Biochemist: Which surface of the target, the flagellar basal-body rod protein FlgC, does this 65-residue minibinder cover?

Target sequence: MDMLQSINVSAGGMFAQSMRMKVASENIANADSVQSANGEGAYRAKQVTFESVLNRSTGMTEVRAKTSQDMKTDMKMVYNPGSDLADDRGFVTMPNVDSTIESINMREAQRSYEANLSAITTAREMATRTLDMLR

Starting binder: EPLLISEDYFMYLIDPKDFNLNDFPIPGPPIVLDNFRIYELKDGSILNVGDLDGKKHIIYFKKRQ

A model of the two together, with the target as the first chain:
């Protein structure tokens, strides 16, 4: 892997980790959102999946992020019969968000992002110094 | 200058001395993570403003049209 490909991989990694941080933050912020903005009920956790896709026009493999709802994890049920949103049994459906897990994922994504940023910044600084020396 | 990271995005490393947040159409508050902020723009672009080891970094993931 040459230097340009290594920088491009790190840049794609930074984008991927930025999306993970954003999604984790959204999930945490909505951990108690029992009514979504579009009226579709309680917030469902979002997840990010990454695909390696060949761009046939450039011949390069690209990282693409896809955000989707987590439909596999069961929603939480909380007994609150005084709520307007309670069902016939007095239960309110709550988001399928575990804020502790989301916080851990967010911090891991941040560390990976910062590692990639350091790598790119260092590579750019070295290239600049080399060009300045070659006057 | 910009790095092409996909058909959908360029990445810019903006020099902090050239950076002015007011030049960006930010629709709302950022996501705050300790030492940096993530701004989401209306067009799906992402602007990250942060500090790593005392050095300010501005990373702009501009969505391609």
């Amino acid at each position: 892997m040459d230097m340009l490909q290594s920088i491009n991989v790190s840049a794609g990694g930074m984008f991927a980790q930025s999306m993970r941080m954003k999604v984790a933050s959204e999930n945490i912020a909505n951990a108690d959102s029992v009514q979504s903005a579009n009226g579709e009920g309680a917030y469902r956790a979002k997840q990010v999946t990454f695909e390696s896709v060949l761009n046939r026009s450039t011949g390069m493999t690209e990282v693409r992020a896809k955000t989707s709802q987590d439909m596999k994890t069961d929603m939480k049920m909380v007994y609150n019969p005084g709520s307007d949103l309670a069902d016939d049994r007095g239960f309110v459906t709550m988001p399928n968000v575990d804020s502790t897990i989301e916080s851990i994922n967010m911090r891991e994504a941040q560390r990976s992002y910062e590692a990639n940023l350091s790598a790119i910044t260092t590579a750019r600084e070295m290239a600049t110094r080399t060009l300045d020396m070659l006057r | 200058e910009p790095l092409l990271i996909s058909e959908d995005y360029f990445m810019y490393l903006i020099d902090p001395k050239d950076f002015n947040l007011n030049d960006f159409p930010i629709p709302g508050p950022p996501i705050v993570l300790d030492n940096f902020r993530i701004y989401e723009l209306k067009d799906g672009s992402i602007l990250n403003v942060g500090d790593l080891d005392g050095k300010k970094h501005i990373i702009y993931f501009k969505k391609r049209q």

Structural biologist: Mostly two helical stretches, Ile7 to Ser25 and Met106 to Arg124, plus a short strand around Val63. The binder lays its own strands across them. Every structure and effect here comes from computational prediction, and none has been confirmed by experiment.

Biochemist: Each variant is built on the best design so far, the incumbent, and compared with it. What does p.Leu13Phe/p.Asp34Pro do to the starting binder?

Structural biologist: Predicted affinity increases, and this becomes the incumbent. On binder strand 2, Leu13 meets only target Arg124, whereas the larger Phe also reaches Ile120. In the binder's loop, Asp34 has no lasting contact, but with Pro there the backbone hydrogen-bonds to target Gln110. Wider nonpolar contact and a stiffer loop could both help, though their shares are unknown.

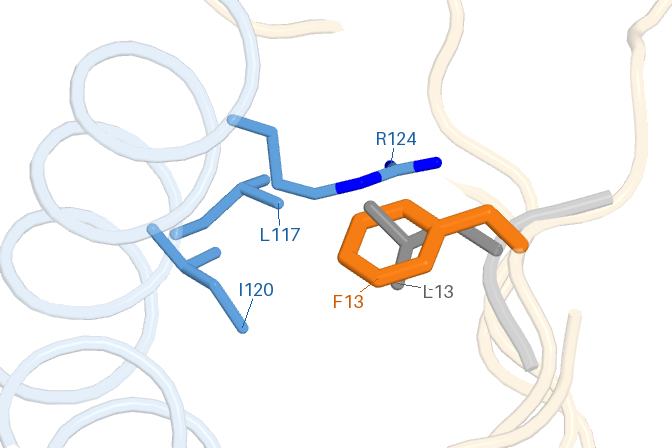
Close-up of p.Leu13Phe near target Leu117, Ile120 and Arg124, with the old side chain gray, the new one orange and target residues blue. These views use one predicted model apiece and draw its polar contacts as dashes; only those that persist from model to model count as bonds in the text.

Biochemist: And p.Phe13Leu/p.Glu40Lys?

Structural biologist: The predicted effect is negative, so the incumbent stays. Leu13 only grazes target Ile120 and loses Arg124. On binder strand 4, Glu40 forms a salt bridge with target Lys22, which the like-charged Lys cannot replace. Either loss could explain the drop.

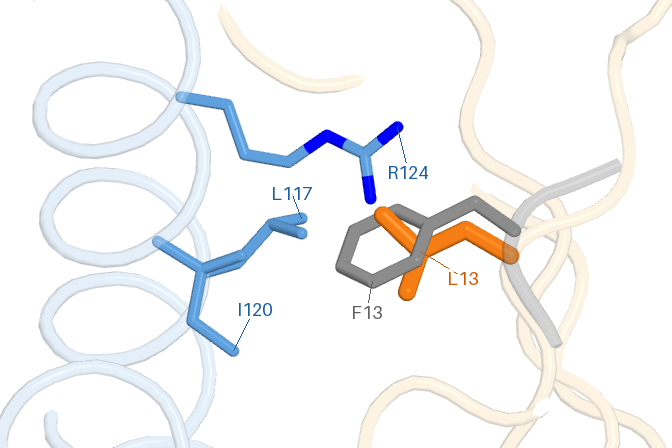
Position 13 in p.Phe13Leu, with target Leu117, Ile120 and Arg124.

Biochemist: What about p.Ile31Val, on strand 3?

Structural biologist: It ranks higher and is carried forward. Both residues rest against target Lys22 and Ser25, so the contacts don't explain the gain. Val keeps the branched shape that suits a strand and is one carbon smaller, so perhaps it fits more easily.

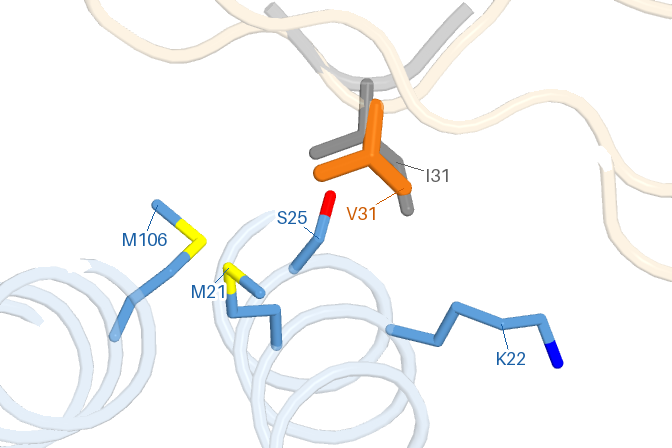
The p.Ile31Val site beside target Met21, Lys22, Ser25 and Met106.

Biochemist: How does p.Leu52Phe fare?

Structural biologist: Predicted affinity is essentially unchanged, and Leu stays. Either side chain on binder strand 5 lies against target Glu114, so the ring finds no new partner. A backbone hydrogen bond between binder Ile5 and target Val63 disappears without evident net cost.

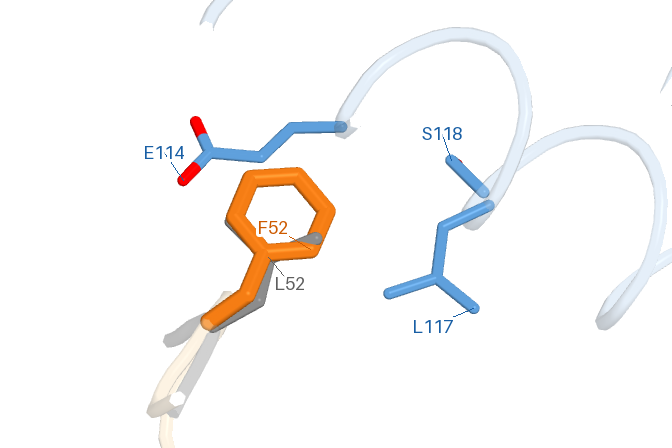
View of p.Leu52Phe with target Glu114, Leu117 and Ser118.

Biochemist: And p.Lys62Leu, on strand 6?

Structural biologist: The predicted effect is neutral, and the mutation is not kept. Neither Lys nor Leu holds a contact with the target, which is probably why removing the charge matters so little.

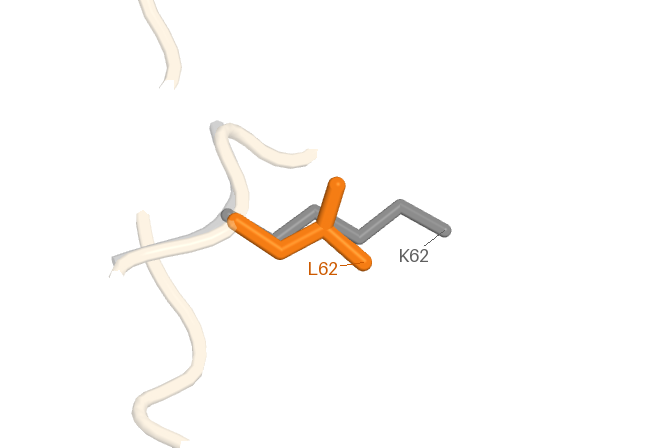
The p.Lys62Leu site, with no target residue close enough to draw.

Biochemist: What happens with p.Ser6Asp/p.Tyr9Phe?

Structural biologist: It ranks about level with the incumbent, which remains. On binder strand 1, Ser6 skims target Glu62 and Val63, while Asp leans on Arg64. The Ile5 backbone bond to target Val63 is again lost. On strand 2, Tyr9 and Phe9 both meet target Phe15, suggesting that the ring matters more than the hydroxyl.

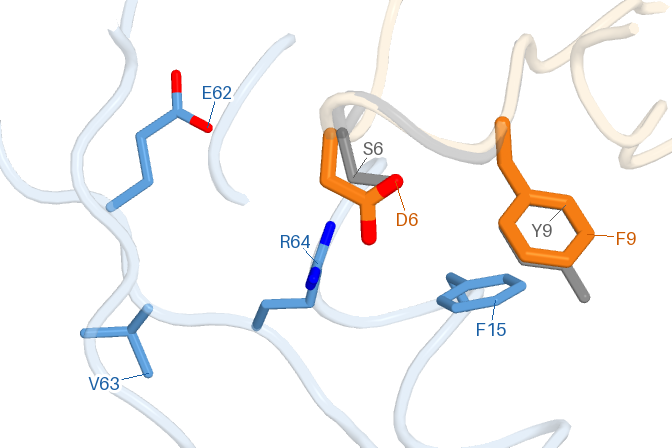
Close-up of p.Ser6Asp/p.Tyr9Phe with target Phe15, Glu62, Val63 and Arg64.

Biochemist: What about p.Phe13Ile/p.His57Val?

Structural biologist: Predicted affinity decreases sharply, and both are discarded. In the incumbent, Phe13 covers target Ile120 and Arg124, and His57 on strand 6 touches neighboring Leu117. Swapping both rings for smaller side chains may leave that patch poorly covered, but the variant has no reliable modelled binding position, so its contacts can't be read.

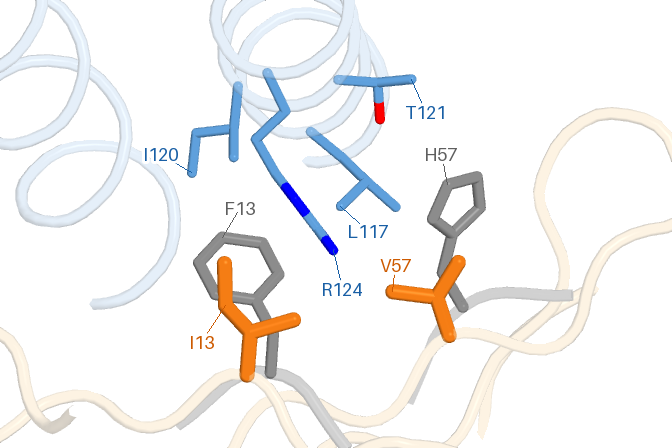
The p.Phe13Ile/p.His57Val sites with target Leu117, Ile120, Thr121 and Arg124.

Biochemist: And p.Leu3Ile/p.Ser6Asn/p.Ile46Leu?

Structural biologist: The predicted effect is positive, and all three enter the incumbent. Binder Ile3 keeps Leu's contact with target Ile7. Asn6 turns Ser's glancing touch into a hydrogen bond to the backbone of target Val63. On strand 5, Ile46 rests on target Lys22, whereas Leu only brushes Ser18, Met19 and Lys22. Binder Ile38 also gains target Ser18, and Glu40 sits less closely against Lys22. The hydrogen bond is a plausible contributor, but no mutation is isolated.

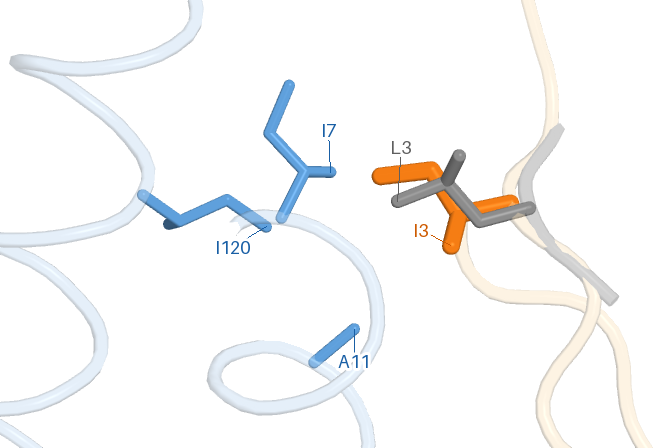
Position 3 in p.Leu3Ile, with target Ile7, Ala11 and Ile120.

Biochemist: How does p.Leu33Phe compare?

Structural biologist: It ranks lower, so Leu stays. Both side chains on strand 3 meet target Met21, Met106 and Gln110. With Phe, however, binder Val31 loses target Lys22 and Pro34 loses Arg107. The bulkier ring may push its neighbors away, and contacts gained elsewhere apparently don't compensate.

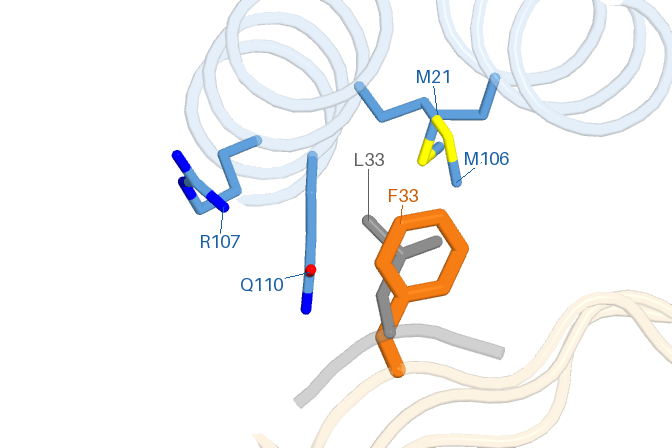
View of p.Leu33Phe among target Met21, Met106, Arg107 and Gln110.

Biochemist: What does p.Asn6Asp/p.Phe13Leu/p.Val31Ile do?

Structural biologist: Predicted affinity decreases, leaving the incumbent in place. Binder Asp6 loses the hydrogen bond to target Val63, perhaps because it lacks Asn's amide donor. Leu13 keeps target Arg124 but gives up Ile120. Ile31 touches the same residues as Val, although it ranked lower when compared directly. All three may contribute.

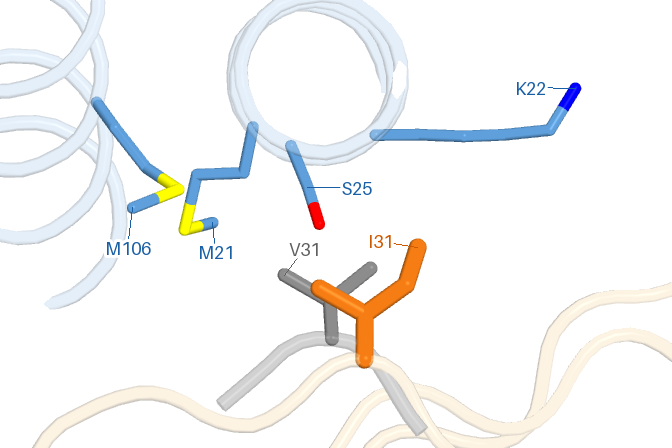
The p.Val31Ile site with target Met21, Lys22, Ser25 and Met106.

Biochemist: And p.Ile59Val, on strand 6?

Structural biologist: There is no appreciable change in predicted affinity, and Ile is retained. Val still reaches target Met14, and binder Phe13 picks up Leu117. One carbon fewer seems tolerable while the nonpolar contact survives.

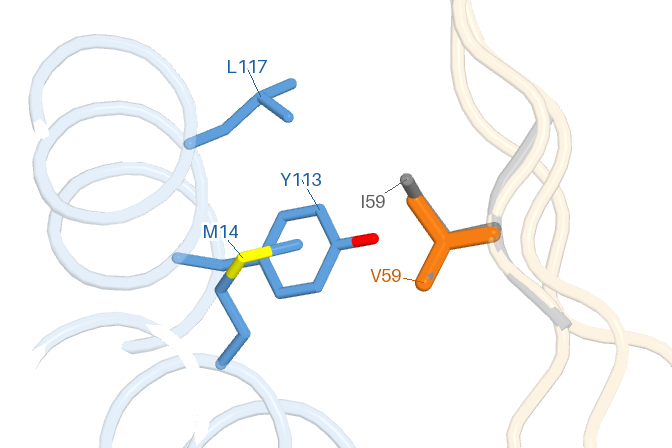
Close-up of p.Ile59Val beside target Met14, Tyr113 and Leu117.

Biochemist: What about p.Glu7Lys/p.Phe61Val?

Structural biologist: The predicted effect is strongly negative, and neither is kept. Binder Glu7, in a loop, only just reaches target Glu62 and Arg64, and Lys has no stable partner. On strand 6, Phe61 spans target Met14 and Phe15, while Val keeps only Phe15. Lost hydrophobic coverage looks the likelier cause, though the charge reversal could matter too.

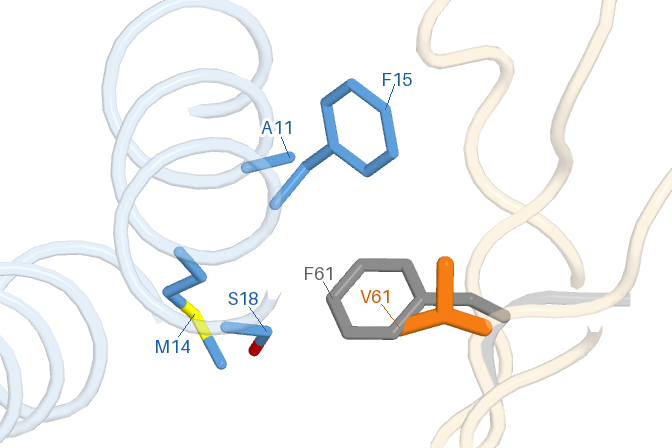
Position 61 in p.Phe61Val, with target Ala11, Met14, Phe15 and Ser18.

Biochemist: How does p.Met11Ser/p.Val31Ile/p.Asn48Glu fare?

Structural biologist: It ranks far lower and is dropped. On binder strand 2, Met11 lies against target Ala11 and Met14, but the small, polar Ser hardly reaches Ala11. Ile31 keeps Val's contacts. On strand 5, Glu48 preserves Asn's hydrogen bonds to target Ser18 and Tyr113, yet brings a charge beside a largely nonpolar patch. Both an unfilled space and a poorly solvated charge could be costly.

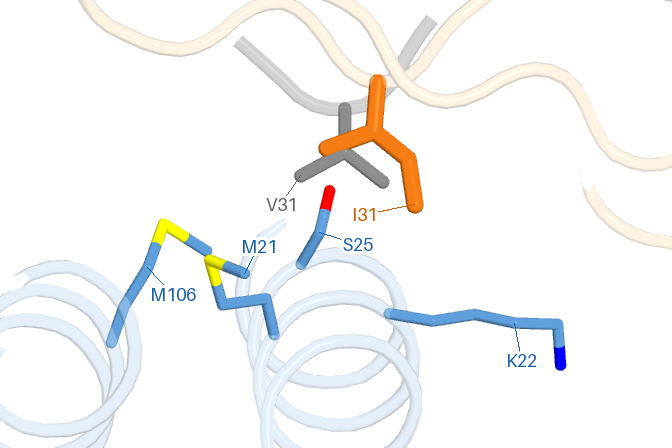
View of p.Val31Ile near target Met21, Lys22, Ser25 and Met106.

Biochemist: And p.Met11Ile/p.Leu33Lys/p.Phe36Met?

Structural biologist: Predicted affinity decreases steeply, so the incumbent holds. Binder Ile11 keeps target Ala11 but misses Met14. Lys33 gains a hydrogen bond to target Gln110, keeps Met106 and loses Met21. On strand 4, Met36 retains Phe's partners, target Met21 and Tyr113. Elsewhere, binder Asn6 loses its hydrogen bond and Asp8 forms a salt bridge with target Arg64. The new polar contacts seem unable to repay the losses, including those at the two methionines.

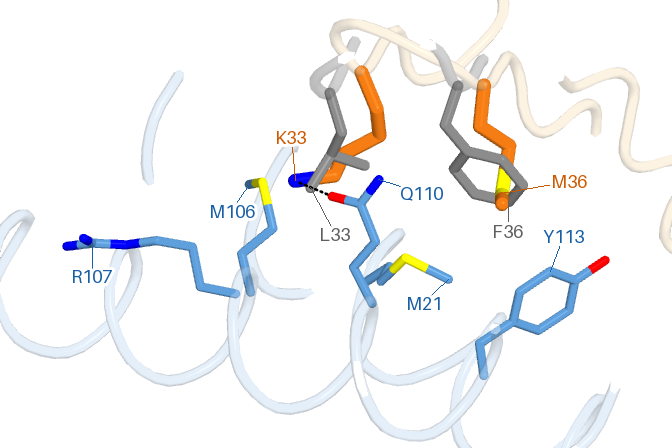
The p.Leu33Lys/p.Phe36Met sites with target Met21, Met106, Arg107, Gln110 and Tyr113.

Biochemist: What happens with p.Tyr9Asn/p.Met11Asp?

Structural biologist: This variant ranks much lower and is not adopted. Binder Tyr9 and Met11 together cover target Ala11, Met14 and Phe15, and neither replacement holds any contact. The binder shifts, with its Ile3 moving from target Ile7 to Phe15. Short polar side chains probably offer this hydrophobic surface too little to anchor the strand.

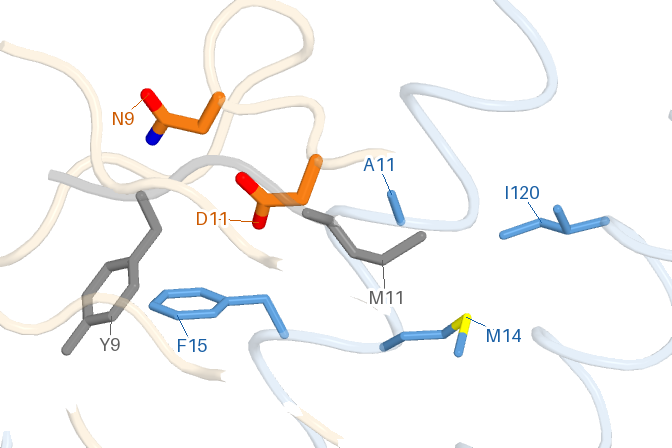
Close-up of p.Tyr9Asn/p.Met11Asp with target Ala11, Met14, Phe15 and Ile120.

Biochemist: And p.Pro34Leu/p.Ile59Gly?

Structural biologist: The predicted effect is large and negative, and both are discarded. Binder Pro34 rests on target Arg107 and bonds through its backbone to Gln110, while Leu merely grazes Gln110. Gly59 has no side chain to replace Ile against target Met14, and glycine tends to destabilize strands. The two effects can't be separated.

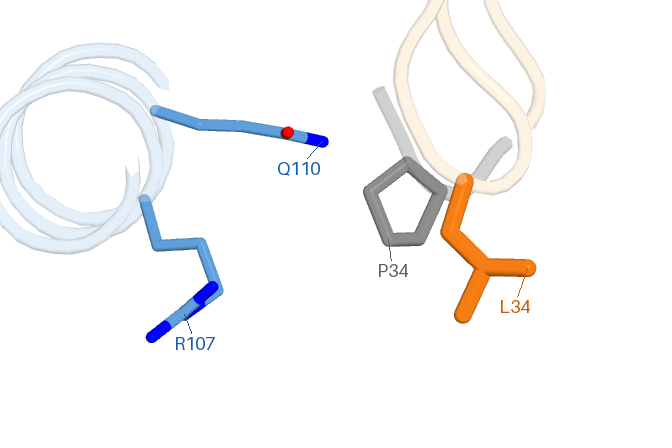
Position 34 in p.Pro34Leu, with target Arg107 and Gln110.

Biochemist: Which design is best overall?

Structural biologist: The one carrying p.Leu3Ile/p.Ser6Asn/p.Leu13Phe/p.Ile31Val/p.Asp34Pro/p.Ile46Leu. It ranks far higher than the starting binder, and its interface is predicted with confidence.

Final binder: EPILINEDYFMYFIDPKDFNLNDFPIPGPPVVLPNFRIYELKDGSLLNVGDLDGKKHIIYFKKRQ

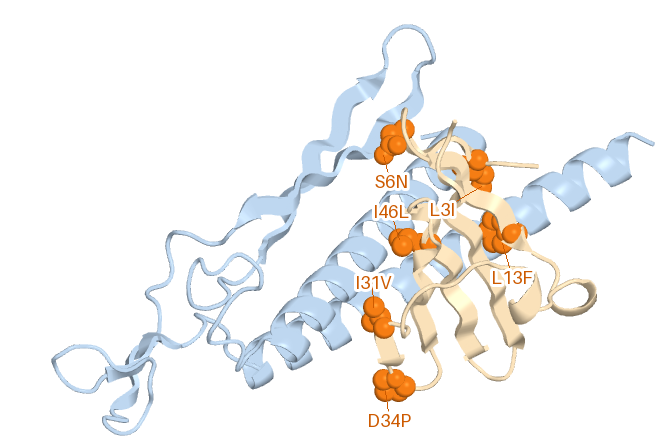
The whole final complex, with the target pale blue, the binder pale orange and side chains that differ from the start as orange spheres.

Biochemist: So what does this target want from a binder?

Structural biologist: The predictions favor broad hydrophobic coverage of its helices. Binder Ile5, Tyr9, Met11, Ile59 and Phe61 cover target Ala11, Met14 and Phe15, while Leu33, Phe36 and Ile38 surround target Met21. The favored choices are rings at binder positions 9, 13 and 61, a long nonpolar chain at 11, and Ile or Val at 59. Val beats Ile at 31 and Leu beats Phe at 33, so more bulk is not always better.

The best model also has specific polar links from binder to target: Asn6 to the Val63 backbone, the Pro34 backbone to Gln110, Glu40 to Lys22, and Asn48 to Ser18 and Tyr113. Extra bulk at binder position 52 or a nonpolar residue at 62 brings no predicted gain.

Much of the evidence comes from combined mutations, so it supports patterns more firmly than single choices. The predictions argue against shrinking the rings at binder positions 13, 57 and 61, putting short polar residues at 9 and 11, adding charge at 33 or 48, reversing the charge at 40, or giving up Pro34 and the side chain at 59.